Engineer: What surface of the target does this binder cover?

Analyst: A patch of strands and loops on NirD, the nitrite reductase small subunit from Sulfidibacter corallicola, mixing hydrophobic side chains with polar and charged ones. The structures and binding effects, however plausible, are computed rather than measured.

Engineer: The target sequence is MSSAPRWQVVGHIDQIPLRGARVVQTPLGNIALFRAAVDRVYALEDRCPHRGGPLSEGLVHNGRVTCPLHQYVIELDTGEAVYPDEGCVTTYPVRLEEGRIEIDLTGSRQTEPSPSGCAV

The starting design, a 69-residue minibinder, is DFIDLIIDKLLRFGRREGLSPREIRELDRLFREGGREFIRRRGRYSEETEDALVVFLLELFRRFIRRYQ

Predicted complex (target, then binder):
């Protein structure tokens, strides 16, 4: 259990088109970086809770991403499926430093670890 | 072009659903006709219009897929 954030640079926001995504490989697996607005990026596990589809290939809209398999909808800020769908994916803290995207791979587990794997 | 990127992604969704090449061509026509009309009614792109276009095309996709299942 980490007690403090460990920020690491994973890219630059200009590398991600608006409403697009970029996948980064980490020791914890593939993480999708979603650019939901000109200056807003979210980091989620690149795996849909429904059947493991690649969320990074989904459609980003209204702070959500729609998975390519069966159009499962996930809230980007919480990683939770939108009702009536169920499930969640791990999210990671993100910060932008002069366009550099930094994530904290330990952040979601530091606040409130869940047996179900959800960050919130 | 933003609409082209959305359409390309949705056609890939269709291929994952098992649509034939003929069905993909039909879906492509639907997206381009519907998307063009949607943009014409709403004017130029903005962030709000882009989100609305994505939702609109997703609904066209869902209705199309429902017909083939």
């Amino acid at each position: 259990m980490s007690s403090a954030p460990r920020w690491q640079v994973v890219g630059h926001i200009d590398q991600i088109p608006l409403r697009g995504a970029r996948v980064v490989q980490t020791p914890l697996g593939n993480i999708a970086l979603f650019r939901a607005a000109v200056d807003r990026v979210y980091a989620l596990e690149d795996r849909c809770p429904h059947r493991g589809g690649p969320l990074s290939e989904g459609l980003v809209h209204n702070g959500r991403v729609t998975c390519p398999l069966h159009q499962y909808v996930i809230e980007l800020d919480t990683g939770e499926a939108v009702y009536p769908d169920e499930g969640c994916v791990t999210t990671y803290p993100v910060r932008l430093e002069e366009g550099r995207i930094e994530i904290d791979l330990t952040g979601s587990r530091q606040t409130e670890p869940s047996p179900s794997g959800c960050a919130v | 072009d933003f609409i082209d990127l959305i359409i390309d992604k949705l056609l890939r969704f269709g291929r994952r659903e098992g649509l034939s090449p003929r069905e993909i061509r039909e879906l492509d026509r639907l997206f381009r006709e519907g998307g063009r009309e949607f943009i014409r009614r709403r004017g130029r792109y903005s962030e709000e219009t882009e989100d609305a276009l994505v939702v609109f095309l997703l609904e066209l996709f869902r209705r199309f897929i429902r017909r083939y299942q």

How do they fit together?

Analyst: The binder uses its first and third helices. From the first, Ile6, Lys9, Leu10 and Phe13 gather around the target's Leu59, while Arg16 pairs with the target's Glu57. From the third, Glu50 and Asp51 form salt bridges with the target's Arg19, and Val54 and Val55 rest on the target's His61.

Engineer: If we introduce Phe13→Trp, should we expect the binder to improve?

Analyst: Yes, an improvement is expected. Phe13 lies against the target's Gly58, Leu59, Cys67 and Pro68. Tryptophan keeps all of that, reaches the target's Thr66 and Gln71, and hydrogen-bonds to the backbone of its Glu57. The larger ring, with an NH that phenylalanine lacks, probably suits a site offering both nonpolar surface and a backbone carbonyl. Some neighboring contacts rearrange, and this variant becomes the baseline.

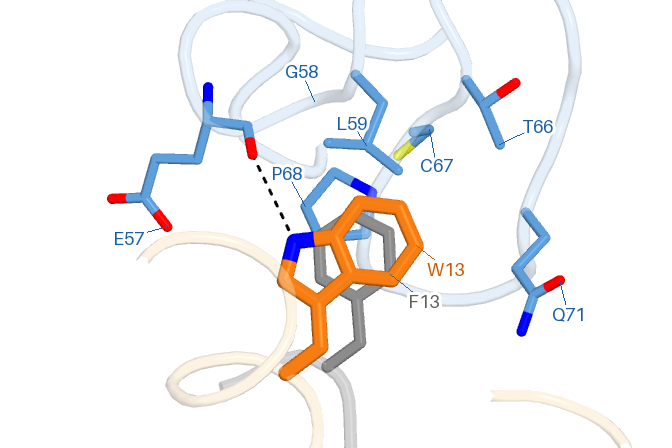
Phe13→Trp beside the target's Glu57, Leu59 and Pro68, with the old side chain gray, the new one orange and target residues blue. Dashes in these pictures mark polar contacts in a single prediction; the text follows the consensus of the predictions, so the two can differ.

Engineer: With Trp13→Val, Glu50→Tyr and Phe61→Thr together, does the binder still hold on as well?

Analyst: No, it is predicted to hold on less well. Valine retains only the target's Pro68 out of tryptophan's broad footprint. Tyr50 leans on the target's Arg19 but cannot form the salt bridge, and the binder's position 61 only grazes the target's Gln71 either way. Losing the indole is a plausible cause, though the mutations cannot be separated. The baseline stays.

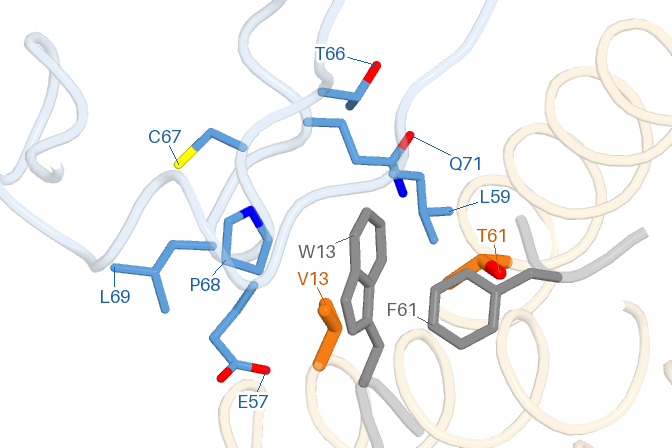
Trp13→Val and Phe61→Thr near the target's Leu59, Pro68 and Gln71.

Engineer: Does the Glu48→Ala variant retain less affinity than the baseline?

Analyst: No, its predicted affinity is about the same. Position 48 is on the third helix, but neither side chain makes a lasting contact with the target, so there is apparently little to lose or gain. The mutation is not kept.

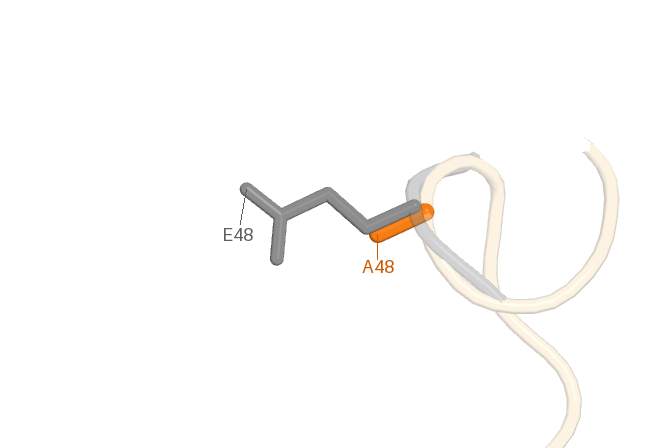
Glu48→Ala, with no target residue close enough to be drawn.

Engineer: Assume Ile6→Tyr is introduced. Is binding predicted to drop?

Analyst: No, it is predicted to stay level. Tyrosine still sits on the target's Leu59 and adds a hydrogen bond to the backbone of its Val60. Meanwhile, the binder's Glu47 loses its backbone hydrogen bond to the target's Arg19, and Asp51 loses its salt bridge there. The gains and losses may cancel, and Ile6 stays.

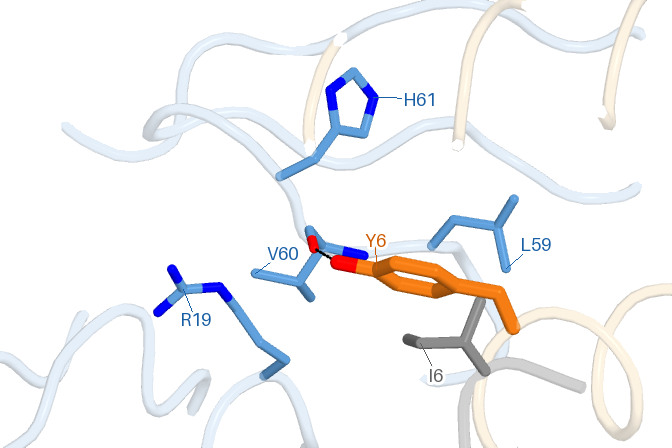
Ile6→Tyr next to the target's Arg19, Leu59 and Val60.

Engineer: Does Val54→Ile do anything to binding at all?

Analyst: Yes, it strengthens the predicted binding. Both residues lie against the target's Leu59 and His61, so the extra carbon probably fills the same space more snugly. The binder's Leu58 also picks up the target's His61 and Thr66, although Arg62 gives up a hydrogen bond to the target's Gln71. Ile54 joins Trp13 in the baseline.

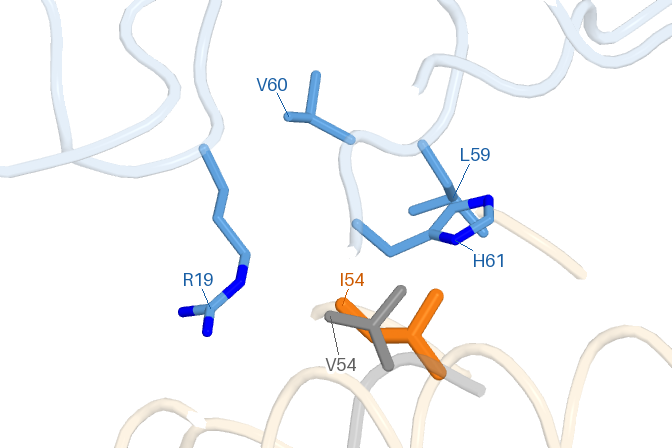
Val54→Ile with the target's Leu59 and His61.

Engineer: Is Ile6→Phe an upgrade?

Analyst: No, it is predicted to be a large downgrade. Phenylalanine keeps the contact with the target's Leu59 and reaches its Arg19, while the binder's Glu50 stops packing against that arginine. Those small shifts do not explain so steep a fall. A ring here may be awkward without tyrosine's hydrogen bond to compensate, but tyrosine was judged before Ile54 arrived, so the comparison is imperfect. We keep Ile6.

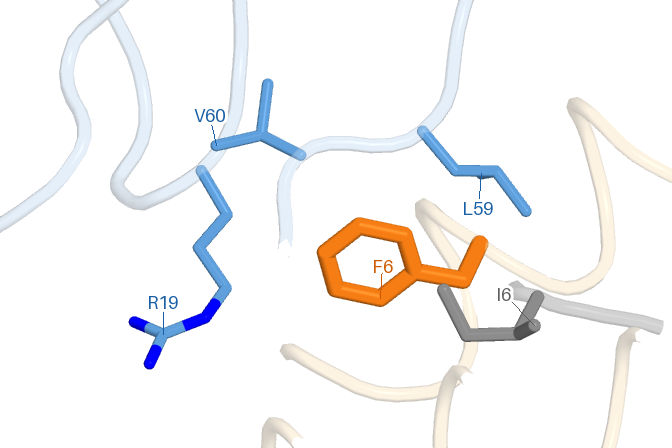
Ile6→Phe near the target's Arg19, Leu59 and Val60.

Engineer: Should we expect Glu50→Leu to improve the binder?

Analyst: No, expect no meaningful change. Glu50 both rests on the target's Arg19 and forms a salt bridge with it, whereas leucine lies against the target's Leu18. The binder's Glu47 takes up a salt bridge with the arginine and Ile54 packs against it, which may make up for this and a few other lost contacts. The baseline is unchanged.

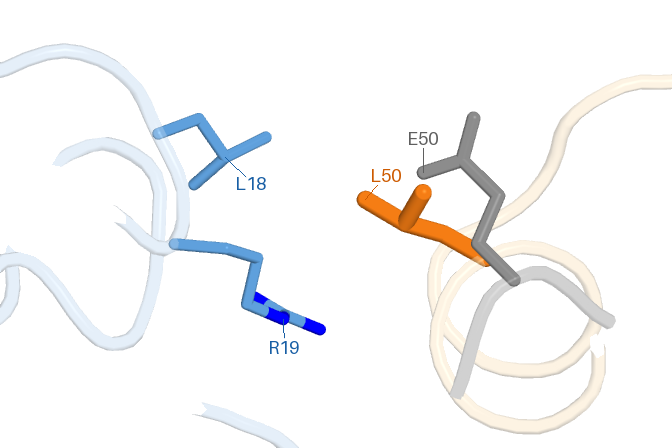
Glu50→Leu beside the target's Leu18 and Arg19.

Engineer: Does a variant with Lys9→His, Leu10→Tyr and Arg16→Lys keep its grip on the target?

Analyst: No, its predicted grip is far weaker, and it has no reliable placement on the target, so I cannot describe new contacts. In the baseline, Lys9 hydrogen-bonds to the backbone of the target's Gly58, Lys9 and Leu10 both touch the target's Leu59, and Arg16 pairs with the target's Glu57. Histidine may be too short for that hydrogen bond, or tyrosine too bulky, but no single mutation can be blamed. None is kept.

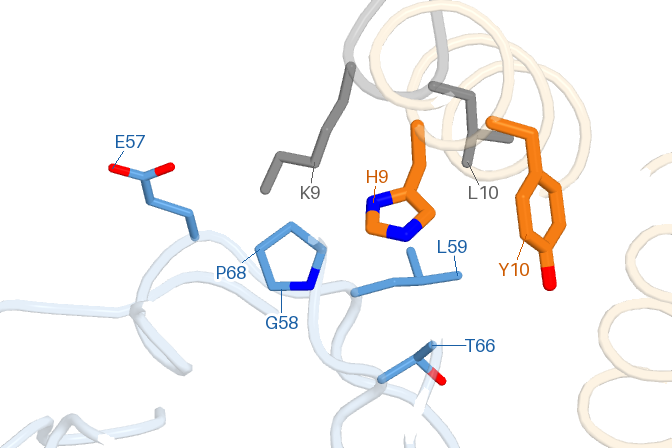
Lys9→His and Leu10→Tyr with the target's Gly58, Leu59 and Thr66.

Engineer: Does combining Arg16→Lys, Glu47→Ile and Arg62→Val leave less affinity than the baseline has?

Analyst: No, about the same is predicted. Lys16 preserves the salt bridge with the target's Glu57 while losing touch with its Leu69. Ile47 only brushes the target's Arg19, without the earlier backbone hydrogen bond, and Val62 still meets the target's Gln71. The baseline stays. Since Lys16 is tolerated here, the previous collapse more likely involves position 9 or 10.

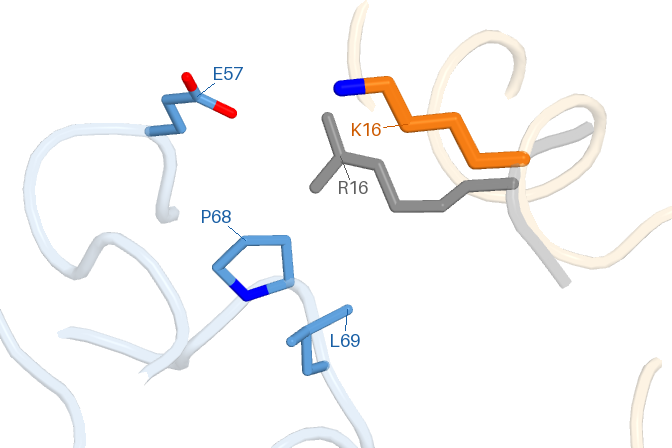
Arg16→Lys near the target's Glu57, Pro68 and Leu69.

Engineer: Suppose we make Glu47→Asp. Is binding predicted to drop?

Analyst: No, it should stay level. This residue hydrogen-bonds to the target's Arg19 through the backbone, and aspartate does the same while keeping the negative charge. Side-chain length seems to matter little for that contact. Glu47 remains.

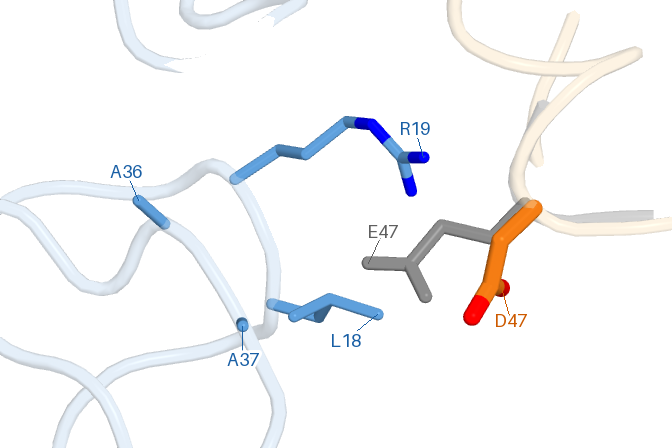
Glu47→Asp near the target's Leu18, Arg19, Ala36 and Ala37.

Engineer: Do Val55→Trp, Leu58→Met and Arg62→Lys together affect binding?

Analyst: Yes, they greatly weaken it in the prediction. Val55 rests on the target's His61, but tryptophan finds no stable contact. Met58 keeps the target's Leu59 and Thr66 while also losing its His61, and Lys62 scarcely reaches the target's Gln71. The binder's Asp51 loses a hydrogen bond to the target's Asn62 as well. The third helix may seat less well, though the responsible mutation is unclear. All three are dropped.

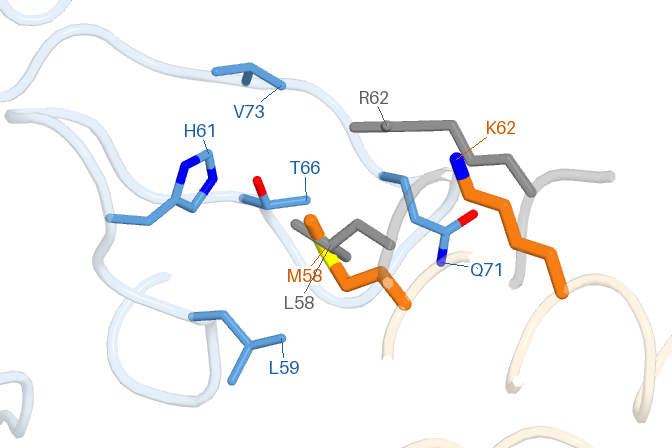
Leu58→Met and Arg62→Lys with the target's Leu59, His61, Thr66 and Gln71.

Engineer: Is Glu50→Ser an upgrade?

Analyst: No, a predicted downgrade. Serine gives up both the packing and the salt bridge with the target's Arg19 and gains nothing in return. The binder's Leu58 and Phe61 also lose contacts. Leucine shed the same charge without harm, so the likelier problem is that nothing compensates here. Serine's weaker preference for helices could contribute too. The baseline keeps Glu50.

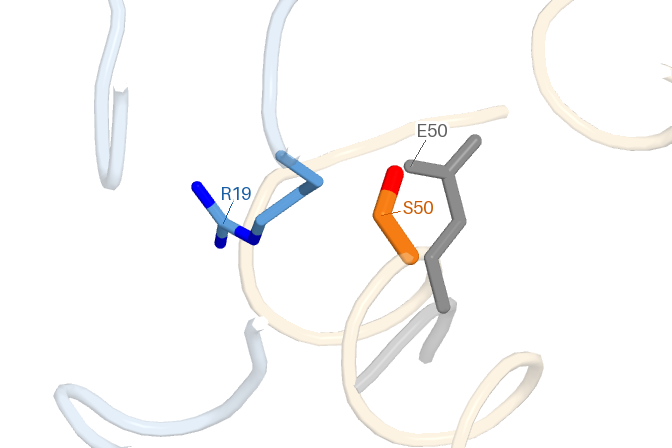
Glu50→Ser beside the target's Arg19.

Engineer: If we introduce Asp51→Ile, should we expect an improvement?

Analyst: No, expect a steep decline, with no dependable binding pose. Asp51 forms a salt bridge with the target's Arg19, sits against its His61 and Asn62, and hydrogen-bonds to both the backbone and side chain of that asparagine. Isoleucine's side chain can make none of those polar bonds and would probably leave the partners unsatisfied. Asp51 stays.

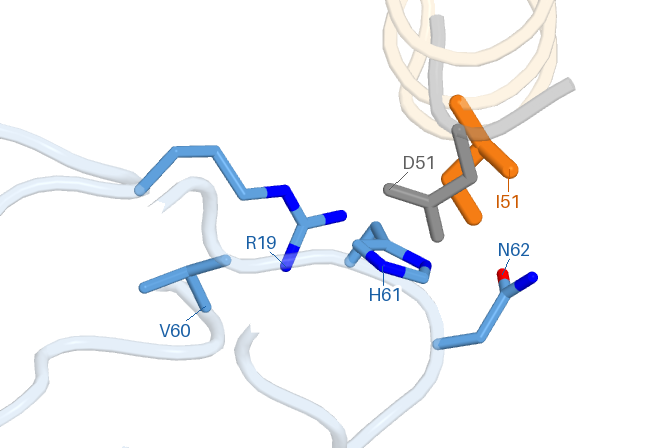
Asp51→Ile among the target's Arg19, His61 and Asn62.

Engineer: Does the Leu58→Ile variant still hold onto the target as well as before?

Analyst: Yes, and it is predicted to hold even better. This third-helix residue keeps the target's Leu59 and Thr66 and trades its His61 for its Gln71. The two side chains are equal in size and similarly hydrophobic, so shape is the likely difference: branching closer to the backbone may fit this surface better. Ile58 enters the baseline.

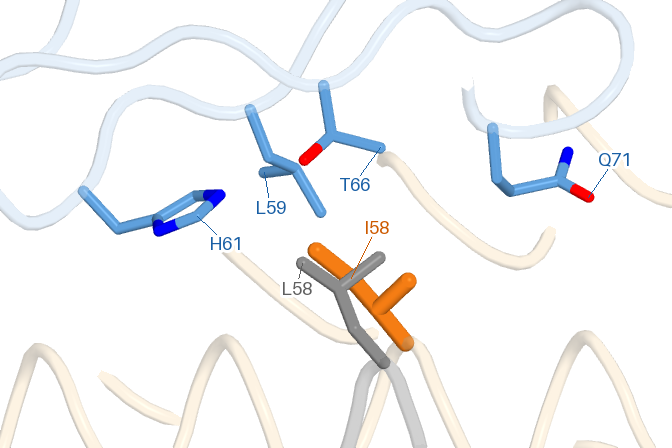
Leu58→Ile with the target's Leu59, His61, Thr66 and Gln71.

Engineer: Does the Asp51→Asn variant retain less affinity than the baseline?

Analyst: No, it is modelled as retaining about the same. The salt bridge with the target's Arg19 becomes a hydrogen bond. Asparagine still lies against the target's His61 and Asn62 and bonds to the latter's backbone, though no longer to its side chain. Set beside isoleucine, this suggests that compact shape and hydrogen bonding matter more here than charge. With no gain, we keep aspartate.

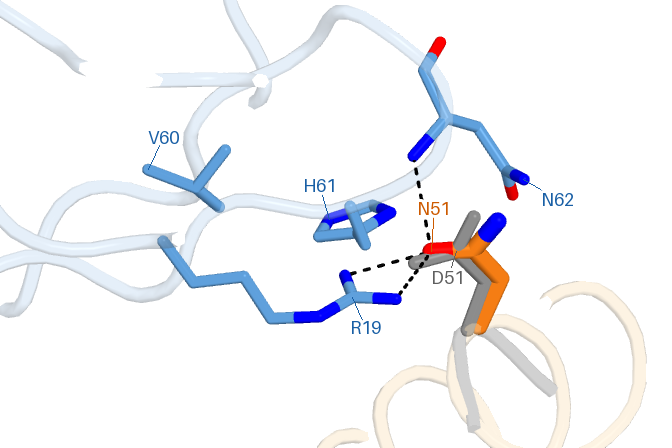
Asp51→Asn among the target's Arg19, His61 and Asn62.

Engineer: Assume Ile6→Val, Glu17→Leu and Glu50→Asn are introduced together. Is binding predicted to drop?

Analyst: No, it is predicted to rise. Val6 stays on the target's Leu59, and the binder's position 17 shifts from skimming the target's Pro68 to skimming its Leu69. Asn50 hardly touches the target's Arg19, but the binder's Glu47 takes over the salt bridge, as it does in the Leu50 variant. That may offset the loss, yet the contacts do not explain the gain, and no one mutation can take the credit. All three are carried forward.

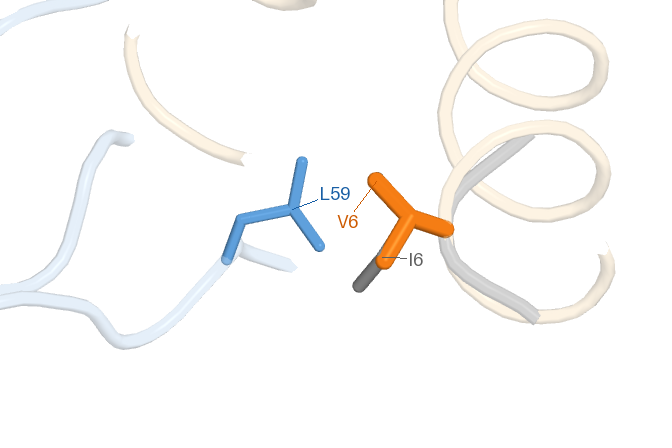
Ile6→Val against the target's Leu59.

Engineer: Which design comes out best overall?

Analyst: That one, which carries Ile6→Val, Phe13→Trp, Glu17→Leu, Glu50→Asn, Val54→Ile and Leu58→Ile. It is predicted to bind far better than the starting design, with a confidently modelled interface.

Its sequence is DFIDLVIDKLLRWGRRLGLSPREIRELDRLFREGGREFIRRRGRYSEETNDALIVFLIELFRRFIRRYQ

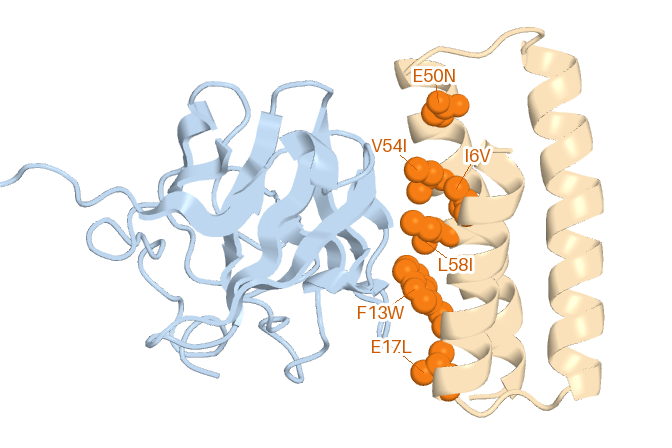
The whole final complex, with the target pale blue, the binder pale orange and side chains that differ from the start as orange spheres.

Engineer: So what does this target want from a binder?

Analyst: The predictions favor close hydrophobic packing around the target's Leu59, bordered by polar contacts. On the binder, that means tryptophan at 13 for broad coverage and a backbone hydrogen bond, isoleucine at 54 and 58, and a modest aliphatic side chain at 6. Lys9, Leu10 and Val55 are best retained, though they are only ever changed in combinations.

At the border, they favor aspartate or asparagine at binder position 51, facing the target's Arg19 and Asn62, and a positive side chain at 16 for the target's Glu57. Position 50 can apparently give up its charge when Glu47 pairs with the target's arginine instead. They argue against isoleucine at 51, phenylalanine at 6 and serine at 50, and more tentatively against shrinking Trp13 or putting bulky rings at 10 and 55.